Target, an HTH arsR-type domain-containing protein from Pseudomonadota: MEKMDAIAKLSALAQPTRLDIYLAIARAKKGITSTEVAEQTGTMPTNTSVHLSILRNAGLVSSTKAGRTVTYRADGDALQTLSRFLIDAVG

Starting binder, a nanobody (VHH): EVQLVESGGGLVQPGRSLTLSCAASGSTSSIILEGWYRQAPGKQRELVAAIFFGLILYADSVKGRFTISRDNAKNSIYLQMNSLRPEDTALYYCARIYLDGDLRYYWGQGTQVTVSS

Computed backbone of the complex, before any changes:
């Protein structure tokens, strides 16, 4: 894992609401919509959309379209991979 | 400047318990990981337990036996070690990682835990 990629992912997760959104997506094994994420996290829809964009741009979540429905999925191992990078990078 | 000071190590018999403490000085903002690592002679340093974005991570070898906790008021973390085994013998380090534009790493001096008959 490249240092700059790790920093981008860590920065995206270093906000309490955005972390909650990521975790809700990671727990949803079959994917989850932005409306469902907003309901589960108690987040306003406008704020949820911004957080999802930040998570997607960092490569922590991906989305797929089926008709008018956008479904989000997460790399469920990202937190373990990031923690391992931090452990290994400490000299 | 961040300083980390471990305490609570010692010599104990197998099956006994110890509690490690790590007192930190400095800011608590921007912490992304804090936890316990250990290094036995001739082995690589390994994660024991960590708090990572508020999530708790354990090495498989210590799950169910060790518990990490945090006291925000004392700027401290703890490691409760139950059912100690000779393989837990190591120098235990407290660590913090900050993300403030870049990654900043801090380690304590370590506290020795020795589990022997």
């Amino acid at each position: 894992m490249e240092k700059m990629d790790a920093i981008a992912k860590l920065s995206a997760l270093a906000q309490p609401t955005r972390l909650d959104i990521y975790l809700a997506i990671a727990r949803a094994k079959k994917g989850i919509t932005s409306t469902e994420v907003a309901e589960q996290t108690g987040t306003m829809p406008t704020n949820t959309s911004v957080h999802l964009s930040i998570l997607r741009n960092a490569g922590l979540v991906s989305s797929t379209k089926a008709g008018r429905t956008v479904t989000y999925r997460a790399d469920g191992d990202a937190l373990q991979t990031l923690s391992r990078f931090l452990i290994d990078a400490v000299g | 400047e961040v300083q980390l000071v471990e305490s609570g190590g010692g010599l104990v018999q197998p099956g006994r318990s110890l509690t490690l403490s790590c007192a930190a000085s400095g800011s608590t903002s921007s912490i992304i990981l804090e936890g316990w690592y250990r290094q036995a002679p001739g082995k690589q340093r390994e994660l024991v337990a960590a708090i990572f974005f508020g999530l708790i991570l354990y090495a498989d070898s210590v799950k169910g036996r060790f518990t990490i906790s945090r006291d925000n008021a004392k700027n401290s973390i703890y490691l409760q070690m139950n059912s100690l085994r000779p393989e837990d013998t190591a120098l235990y380090y407290c660590a913090r990682i900050y993300l403030d534009g870049d990654l900043r790493y801090y380690w304590g001096q370590g506290t020795q835990v020795t589990v022997s008959s």

The site was a largely hydrophobic, helical surface. Binder CDR1 and CDR2 gathered around target Leu10 and Leu86, framework Tyr37 and Leu47 covered target Ile87, and CDR3 spanned target Lys3 to Val90. Numbering is sequential along each chain and follows no antibody scheme.

All structures and effects on binding were computational predictions, and none was measured. Each mutant was compared with the parent sequence, the best design at that point, and all mutations were in the binder.

Mutant 1 combined Leu55 to Phe, Asp102 to Glu, Leu103 to Ile and Tyr105 to Trp. On the target, Leu55 had touched Leu79, Asp102 had formed a salt bridge with Lys3, Leu103 had met Ile7 and Leu86, and Tyr105 had covered Ala89 and Val90. Predicted affinity was much lower. The binder could not be placed reliably, and no single mutation could be blamed.

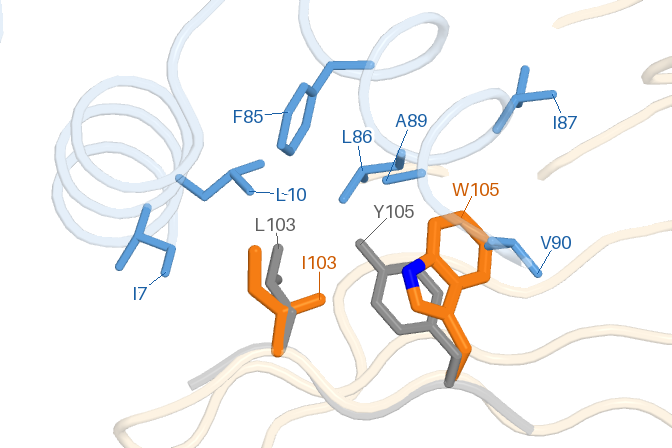
Leu103 to Ile and Tyr105 to Trp, overlaid on the parent pose near target Ile7, Leu86 and Val90, with old side chains gray, new ones orange and target residues blue. Dashes in these pictures mark polar contacts in a single prediction; only those that persist from model to model count as bonds in the text.

Mutant 2 changed only Leu99 to Thr, where CDR3 lay against target Leu10 and Ser11. This was predicted to be severely damaging. No dependable binding geometry emerged, but short, polar threonine probably could not supply leucine's hydrophobic packing.

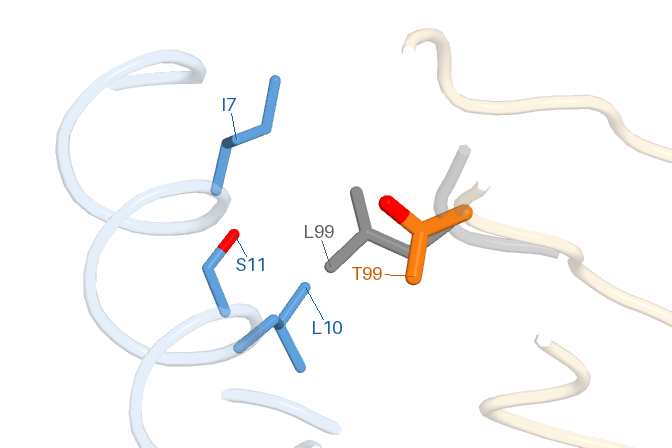
Leu99 to Thr, overlaid on the parent pose beside target Ile7, Leu10 and Ser11.

Mutant 3 paired Phe52 to Leu with Tyr105 to Phe. Phe52 in CDR2 had nestled among target Leu10, Leu79, Leu82, Ser83 and Leu86, and Tyr105 against target Ala89 and Val90. The modelled interaction got far weaker. The pose was uncertain, so loss of the well-surrounded ring at 52 was only a plausible cause.

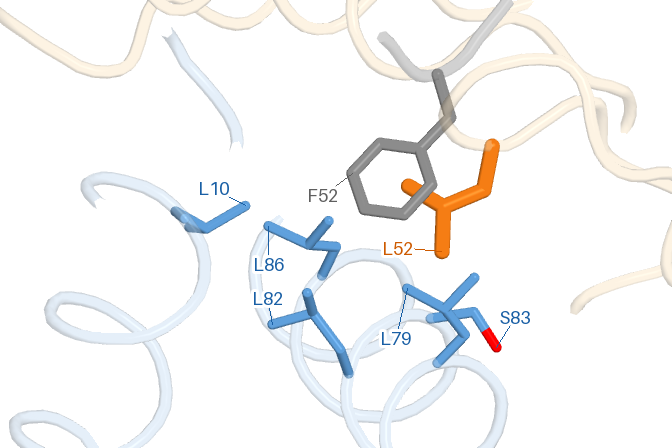
Phe52 to Leu among target Leu10, Leu79, Leu82, Ser83 and Leu86.

In mutant 4, Leu33 to Thr altered a CDR1 residue resting on target Leu86. It was predicted to impair binding. Threonine only grazed that leucine, suggesting that the position needed a longer nonpolar side chain.

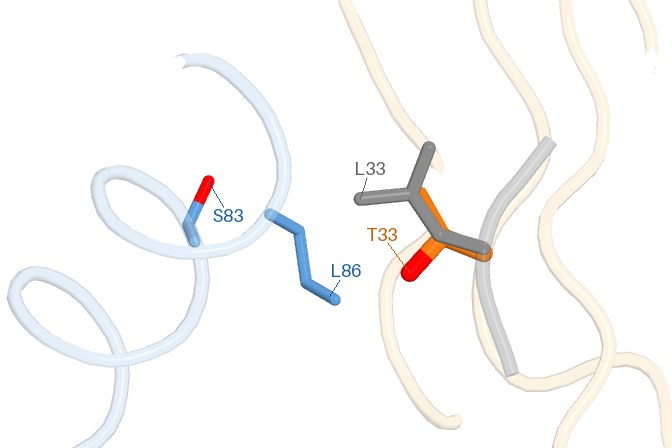
Leu33 to Thr near target Ser83 and Leu86.

Mutant 5 carried Ile32 to Val, Leu33 to Phe, Phe52 to Leu and Leu57 to Ile. Ile32 had touched target Leu10 and Leu86, Leu33 had shared the latter, Phe52 had filled its leucine-rich pocket, and Leu57 had brushed target Ser83. The set was predicted to be neutral. Leu52 retained only target Ser83, while Phe33 spread over target Leu86, Ile87 and Val90. Gains and losses may have cancelled, and the parent sequence stayed.

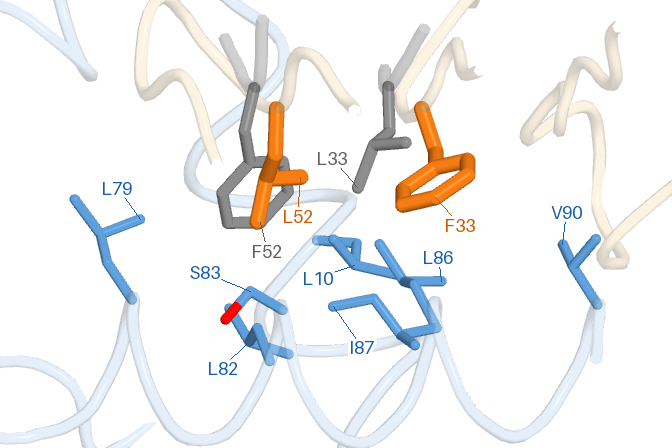
Phe52 to Leu and Leu33 to Phe around target Ser83, Leu86, Ile87 and Val90.

Mutant 6 isolated Ile32 to Val, beside target Leu10 and Leu86. Predicted affinity was higher, and this became the parent sequence. Valine packed on target Leu86 alone. Removing one carbon may have eased crowding, though the contacts did not explain the gain.

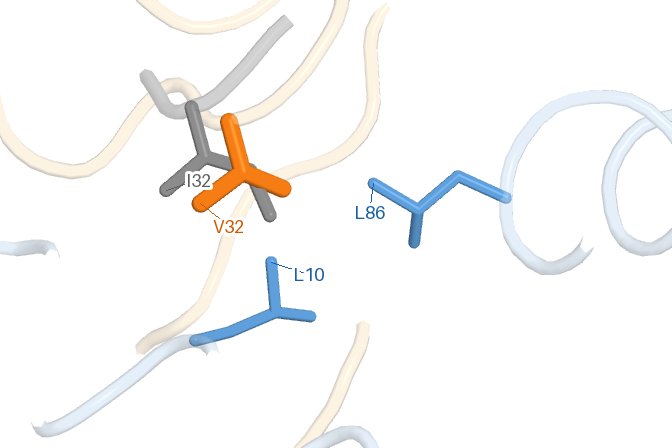
Ile32 to Val beside target Leu10 and Leu86.

Mutant 7 introduced Phe52 to Pro and Phe53 to Trp. Next to the Phe52 pocket, Phe53 had contacted target Leu10, Leu13, Ala14 and Leu19. The pair was predicted to be strongly deleterious. Trp53 kept those partners, but Pro52 reached only target Ser83. An emptied pocket or proline's constraint on the loop probably contributed.

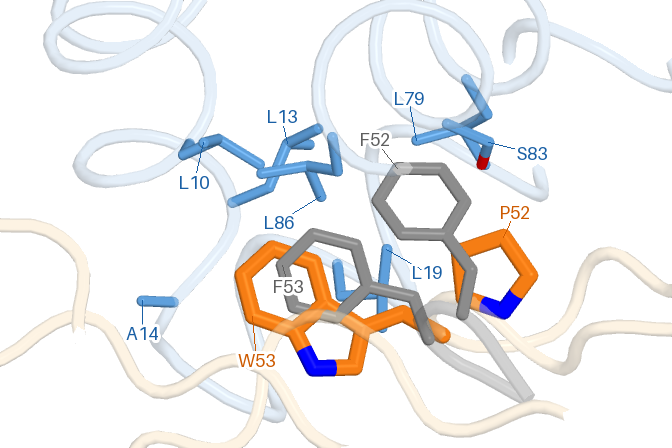
Phe52 to Pro and Phe53 to Trp near target Leu10, Leu13, Leu19 and Ser83.

Mutant 8 comprised Phe53 to Leu, Leu99 to Ile, Asp102 to Tyr and Tyr105 to Gly. The old residues had engaged, respectively, the target's Leu13 patch, its Ile7, Leu10 and Ser11 face, its Lys3, and its Ala89 and Val90. Predicted affinity fell sharply. The binder shifted, Ile99 and Tyr102 found no lasting partners, and Leu53 and Gly105 made only glancing contact. Binder Val32 and Leu33 also left target Leu86. Weakening several CDR3 anchors together may have let the pose slip.

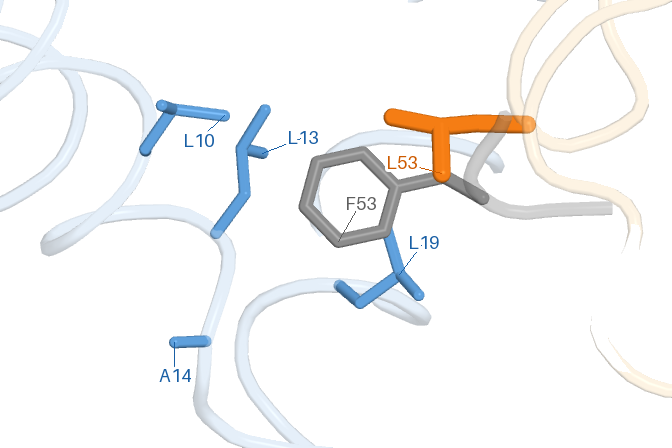
Phe53 to Leu near target Leu10, Leu13, Ala14 and Leu19.

Mutant 9 joined Phe53 to Val, at the target's Leu13 patch, with Tyr105 to Phe, at target Ala89 and Val90. The modelled interaction became much weaker. Phe105 preserved its contacts, whereas Val53 scarcely reached the surface and binder Leu103 lost target Ile7. Valine's short reach was the likelier cause.

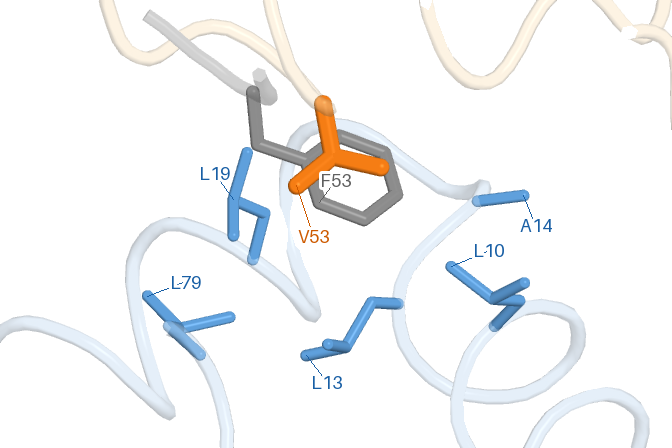
Phe53 to Val near target Leu10, Leu13, Leu19 and Leu79.

Mutant 10 changed Leu33 to Phe alone, over target Leu86. It was predicted to be tolerated, with no clear gain, and was not kept. The ring added target Ile87, but binder Tyr37 lost that residue, and binder Val32 and Leu103 lost target Leu86. The extra bulk apparently displaced its neighbours.

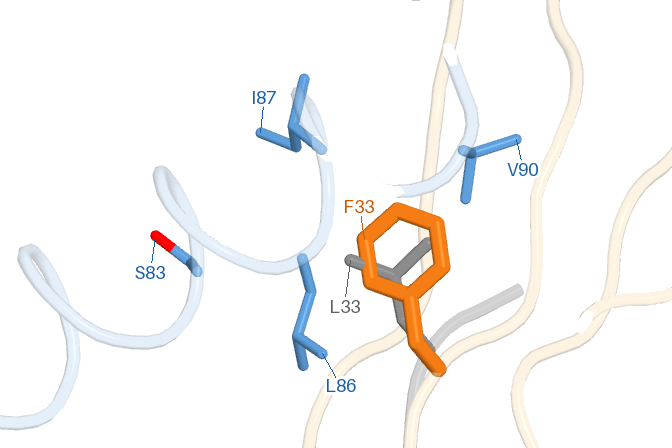
Leu33 to Phe near target Ser83, Leu86, Ile87 and Val90.

Mutant 11 made two CDR2 mutations, Leu55 to Phe and Leu57 to Ile. In this parent, Leu55 had no consistent partner and Leu57 skimmed target Ser83 and Ile87. The pair was predicted to improve binding and was carried forward. Phe55 reached target Leu23 and Leu79, and Ile57 settled on target Ile87. Wider hydrophobic coverage probably helped, although the two contributions could not be separated.

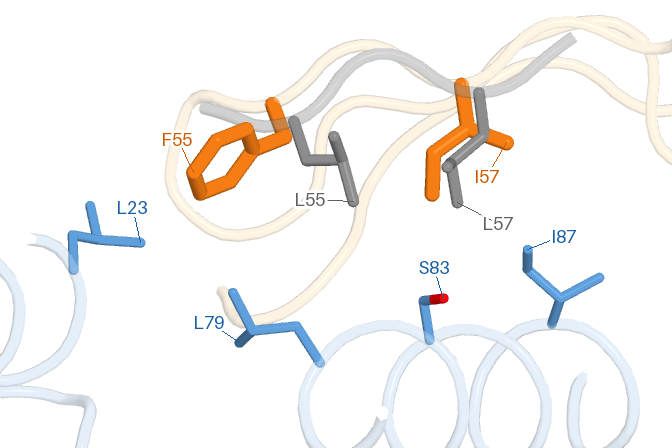
Leu55 to Phe and Leu57 to Ile near target Leu23, Leu79, Ser83 and Ile87.

Mutant 12 was Tyr105 to Phe, at a ring that now rested only on target Ala89. Predicted affinity was essentially unchanged, so the parent sequence stood. Phenylalanine covered target Ala89 and Val90, and the hydroxyl appeared dispensable.

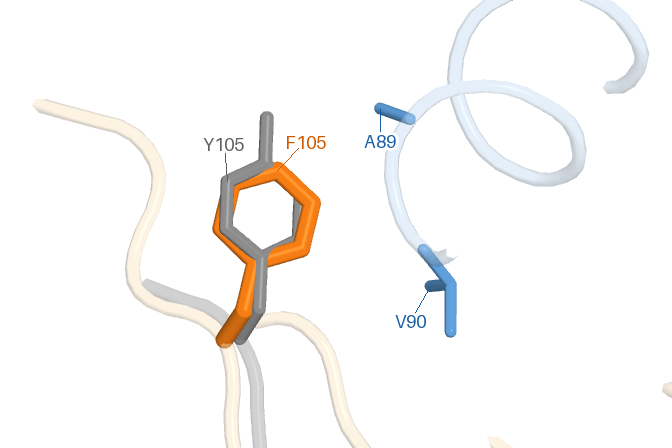
Tyr105 to Phe beside target Ala89 and Val90.

Mutant 13 combined Phe52 to Val, Phe53 to Val, Ile57 to Thr and Leu99 to Gln. The rings had flanked target Leu10, Ile57 had covered target Ile87, and Leu99 had touched target Ile7, Leu10 and Ser11. These mutations were predicted to impair binding greatly. Val52 touched only target Ser83 and Ile87, and Val53 and Thr57 made marginal contact. Gln99 hydrogen-bonded to target Ser11 and the Ile7 backbone, which seemingly could not repay the lost hydrophobic burial.

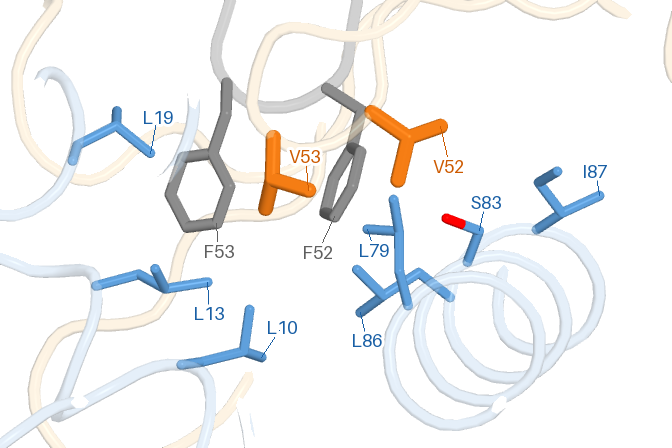
Phe52 to Val and Phe53 to Val near target Leu10, Leu13, Ser83 and Ile87.

Mutant 14 carried Thr28 to Val, Ser30 to Ile, Phe53 to Leu and Tyr105 to Phe. Thr28 and Ser30 had lacked stable contacts, Phe53 had covered the target's Leu13 patch, and Tyr105 had touched target Ala89. The combination was predicted to be advantageous, and all four entered the parent sequence. Val28 remained unengaged, Ile30 brushed target Ala14, and Leu53 packed only on that alanine. Phe105 added target Val90, and binder Val32 regained target Leu10. Subtle repacking may have helped, but no single contact explained the result.

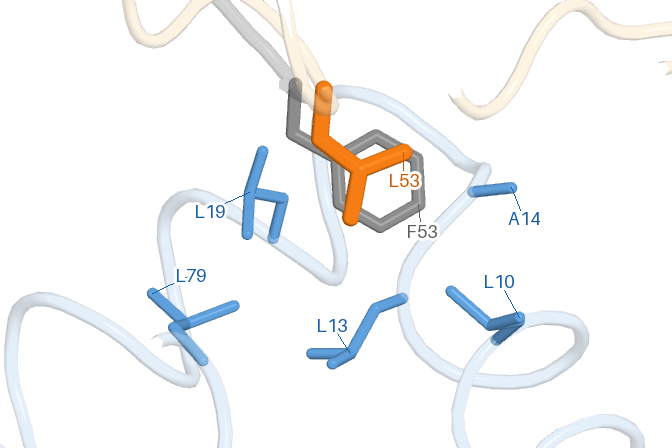
Phe53 to Leu near target Leu10, Leu13, Ala14 and Leu19.

Mutant 15 changed Leu103 to Val, where CDR3 bridged target Ile7 and Leu86. Predicted affinity was far lower. Valine merely grazed target Leu10, and binder Phe52, Leu53 and Phe55 lost target Leu10, Ala14 and Leu23, respectively, although some new contacts formed elsewhere. Leucine's length probably helped seat the whole interface.

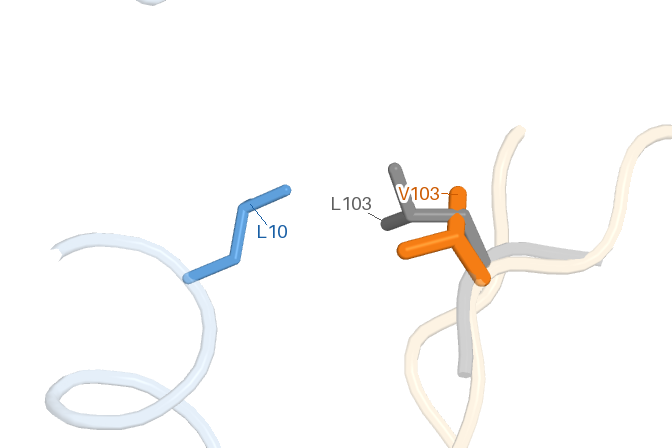
Leu103 to Val near target Leu10, with the parent binder overlaid on the new pose.

Mutant 16 reverted Phe105 to Tyr over target Ala89 and Val90. The reversion was predicted to be neutral, and phenylalanine stayed. Tyrosine kept both contacts, consistent with the shared ring doing the work.

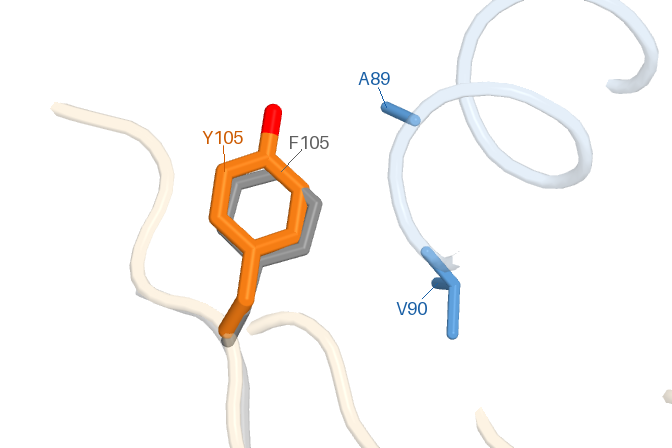
Phe105 to Tyr beside target Ala89 and Val90.

Mutant 17 paired Asp102 to Gln, at the salt bridge to target Lys3, with Phe105 to Trp, at target Ala89 and Val90. The modelled interaction got weaker. Trp105 kept its packing and hydrogen-bonded to the target's Ala89 backbone, while Gln102 only brushed target Ile7. Losing the charge pair was a likely cause, though a cost from the larger ring could not be excluded.

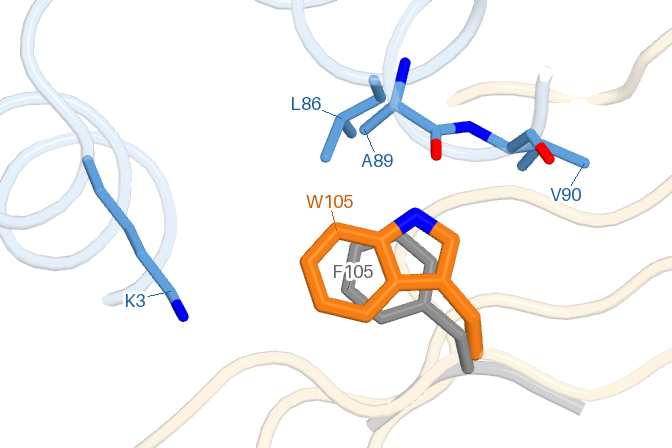
Phe105 to Trp, shown with target Lys3, Leu86, Ala89 and Val90.

Mutant 18 comprised Ile30 to Thr, Leu33 to Phe, Phe52 to Leu and Ile97 to Val. Ile30 had skimmed target Ala14, and the other three had converged on target Leu86, with Ile97 also on target Val90. The set was predicted to be deleterious. Phe33 broadened its contacts, but Leu52 kept only target Ser83 and Leu86, Val97 hardly reached its partners, and binder Val32 and Leu103 lost target Leu86. Looser central packing probably outweighed the additions.

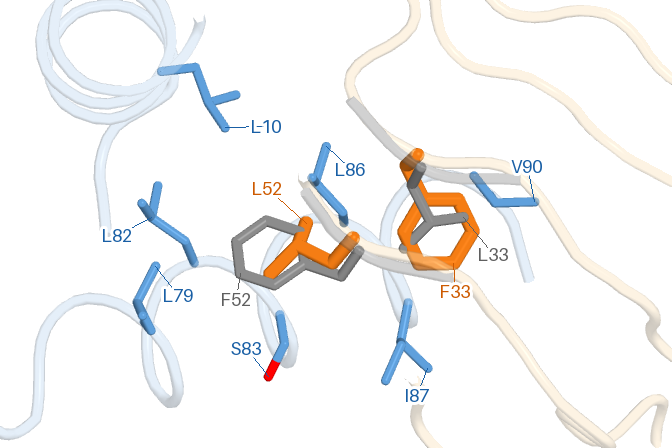
Phe52 to Leu and Leu33 to Phe near target Leu10, Ser83, Leu86 and Val90.

Mutant 14 was the best design overall, with a confidently modelled interface and much higher predicted affinity than the start. It had accumulated Thr28 to Val, Ser30 to Ile, Ile32 to Val, Phe53 to Leu, Leu55 to Phe, Leu57 to Ile and Tyr105 to Phe.

Final sequence: EVQLVESGGGLVQPGRSLTLSCAASGSVSIIVLEGWYRQAPGKQRELVAAIFLGFIIYADSVKGRFTISRDNAKNSIYLQMNSLRPEDTALYYCARIYLDGDLRFYWGQGTQVTVSS

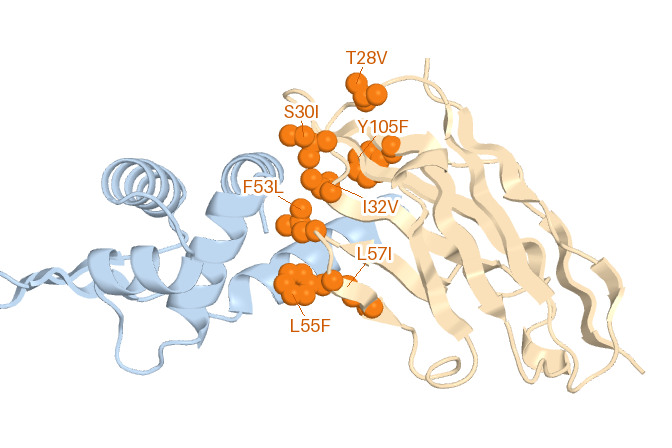
The final complex, with the target pale blue, the binder pale orange and side chains that differ from the start as orange spheres.

The predictions favored closely fitted hydrophobic packing around target Leu10, Leu86, Ile87 and Val90. Single mutations gave the clearest support to binder Leu99, Leu103 and Leu33, and to valine over isoleucine at 32. Combined mutations suggested keeping Phe52 in the leucine-rich pocket, Ile97 on target Leu86 and Val90, and an acidic residue at 102 opposite target Lys3. They also supported Phe55 with Ile57 to extend coverage. Binder position 105 accepted phenylalanine or tyrosine, and 53 accommodated phenylalanine or, in a suitable background, leucine.

The predictions disfavored threonine at 33 or 99, valine at 103, and combinations that shrank 52 to valine or proline or 53 to valine. Neither added bulk at 33 nor new hydrogen bonds ensured a predicted gain when existing packing or the salt bridge was lost.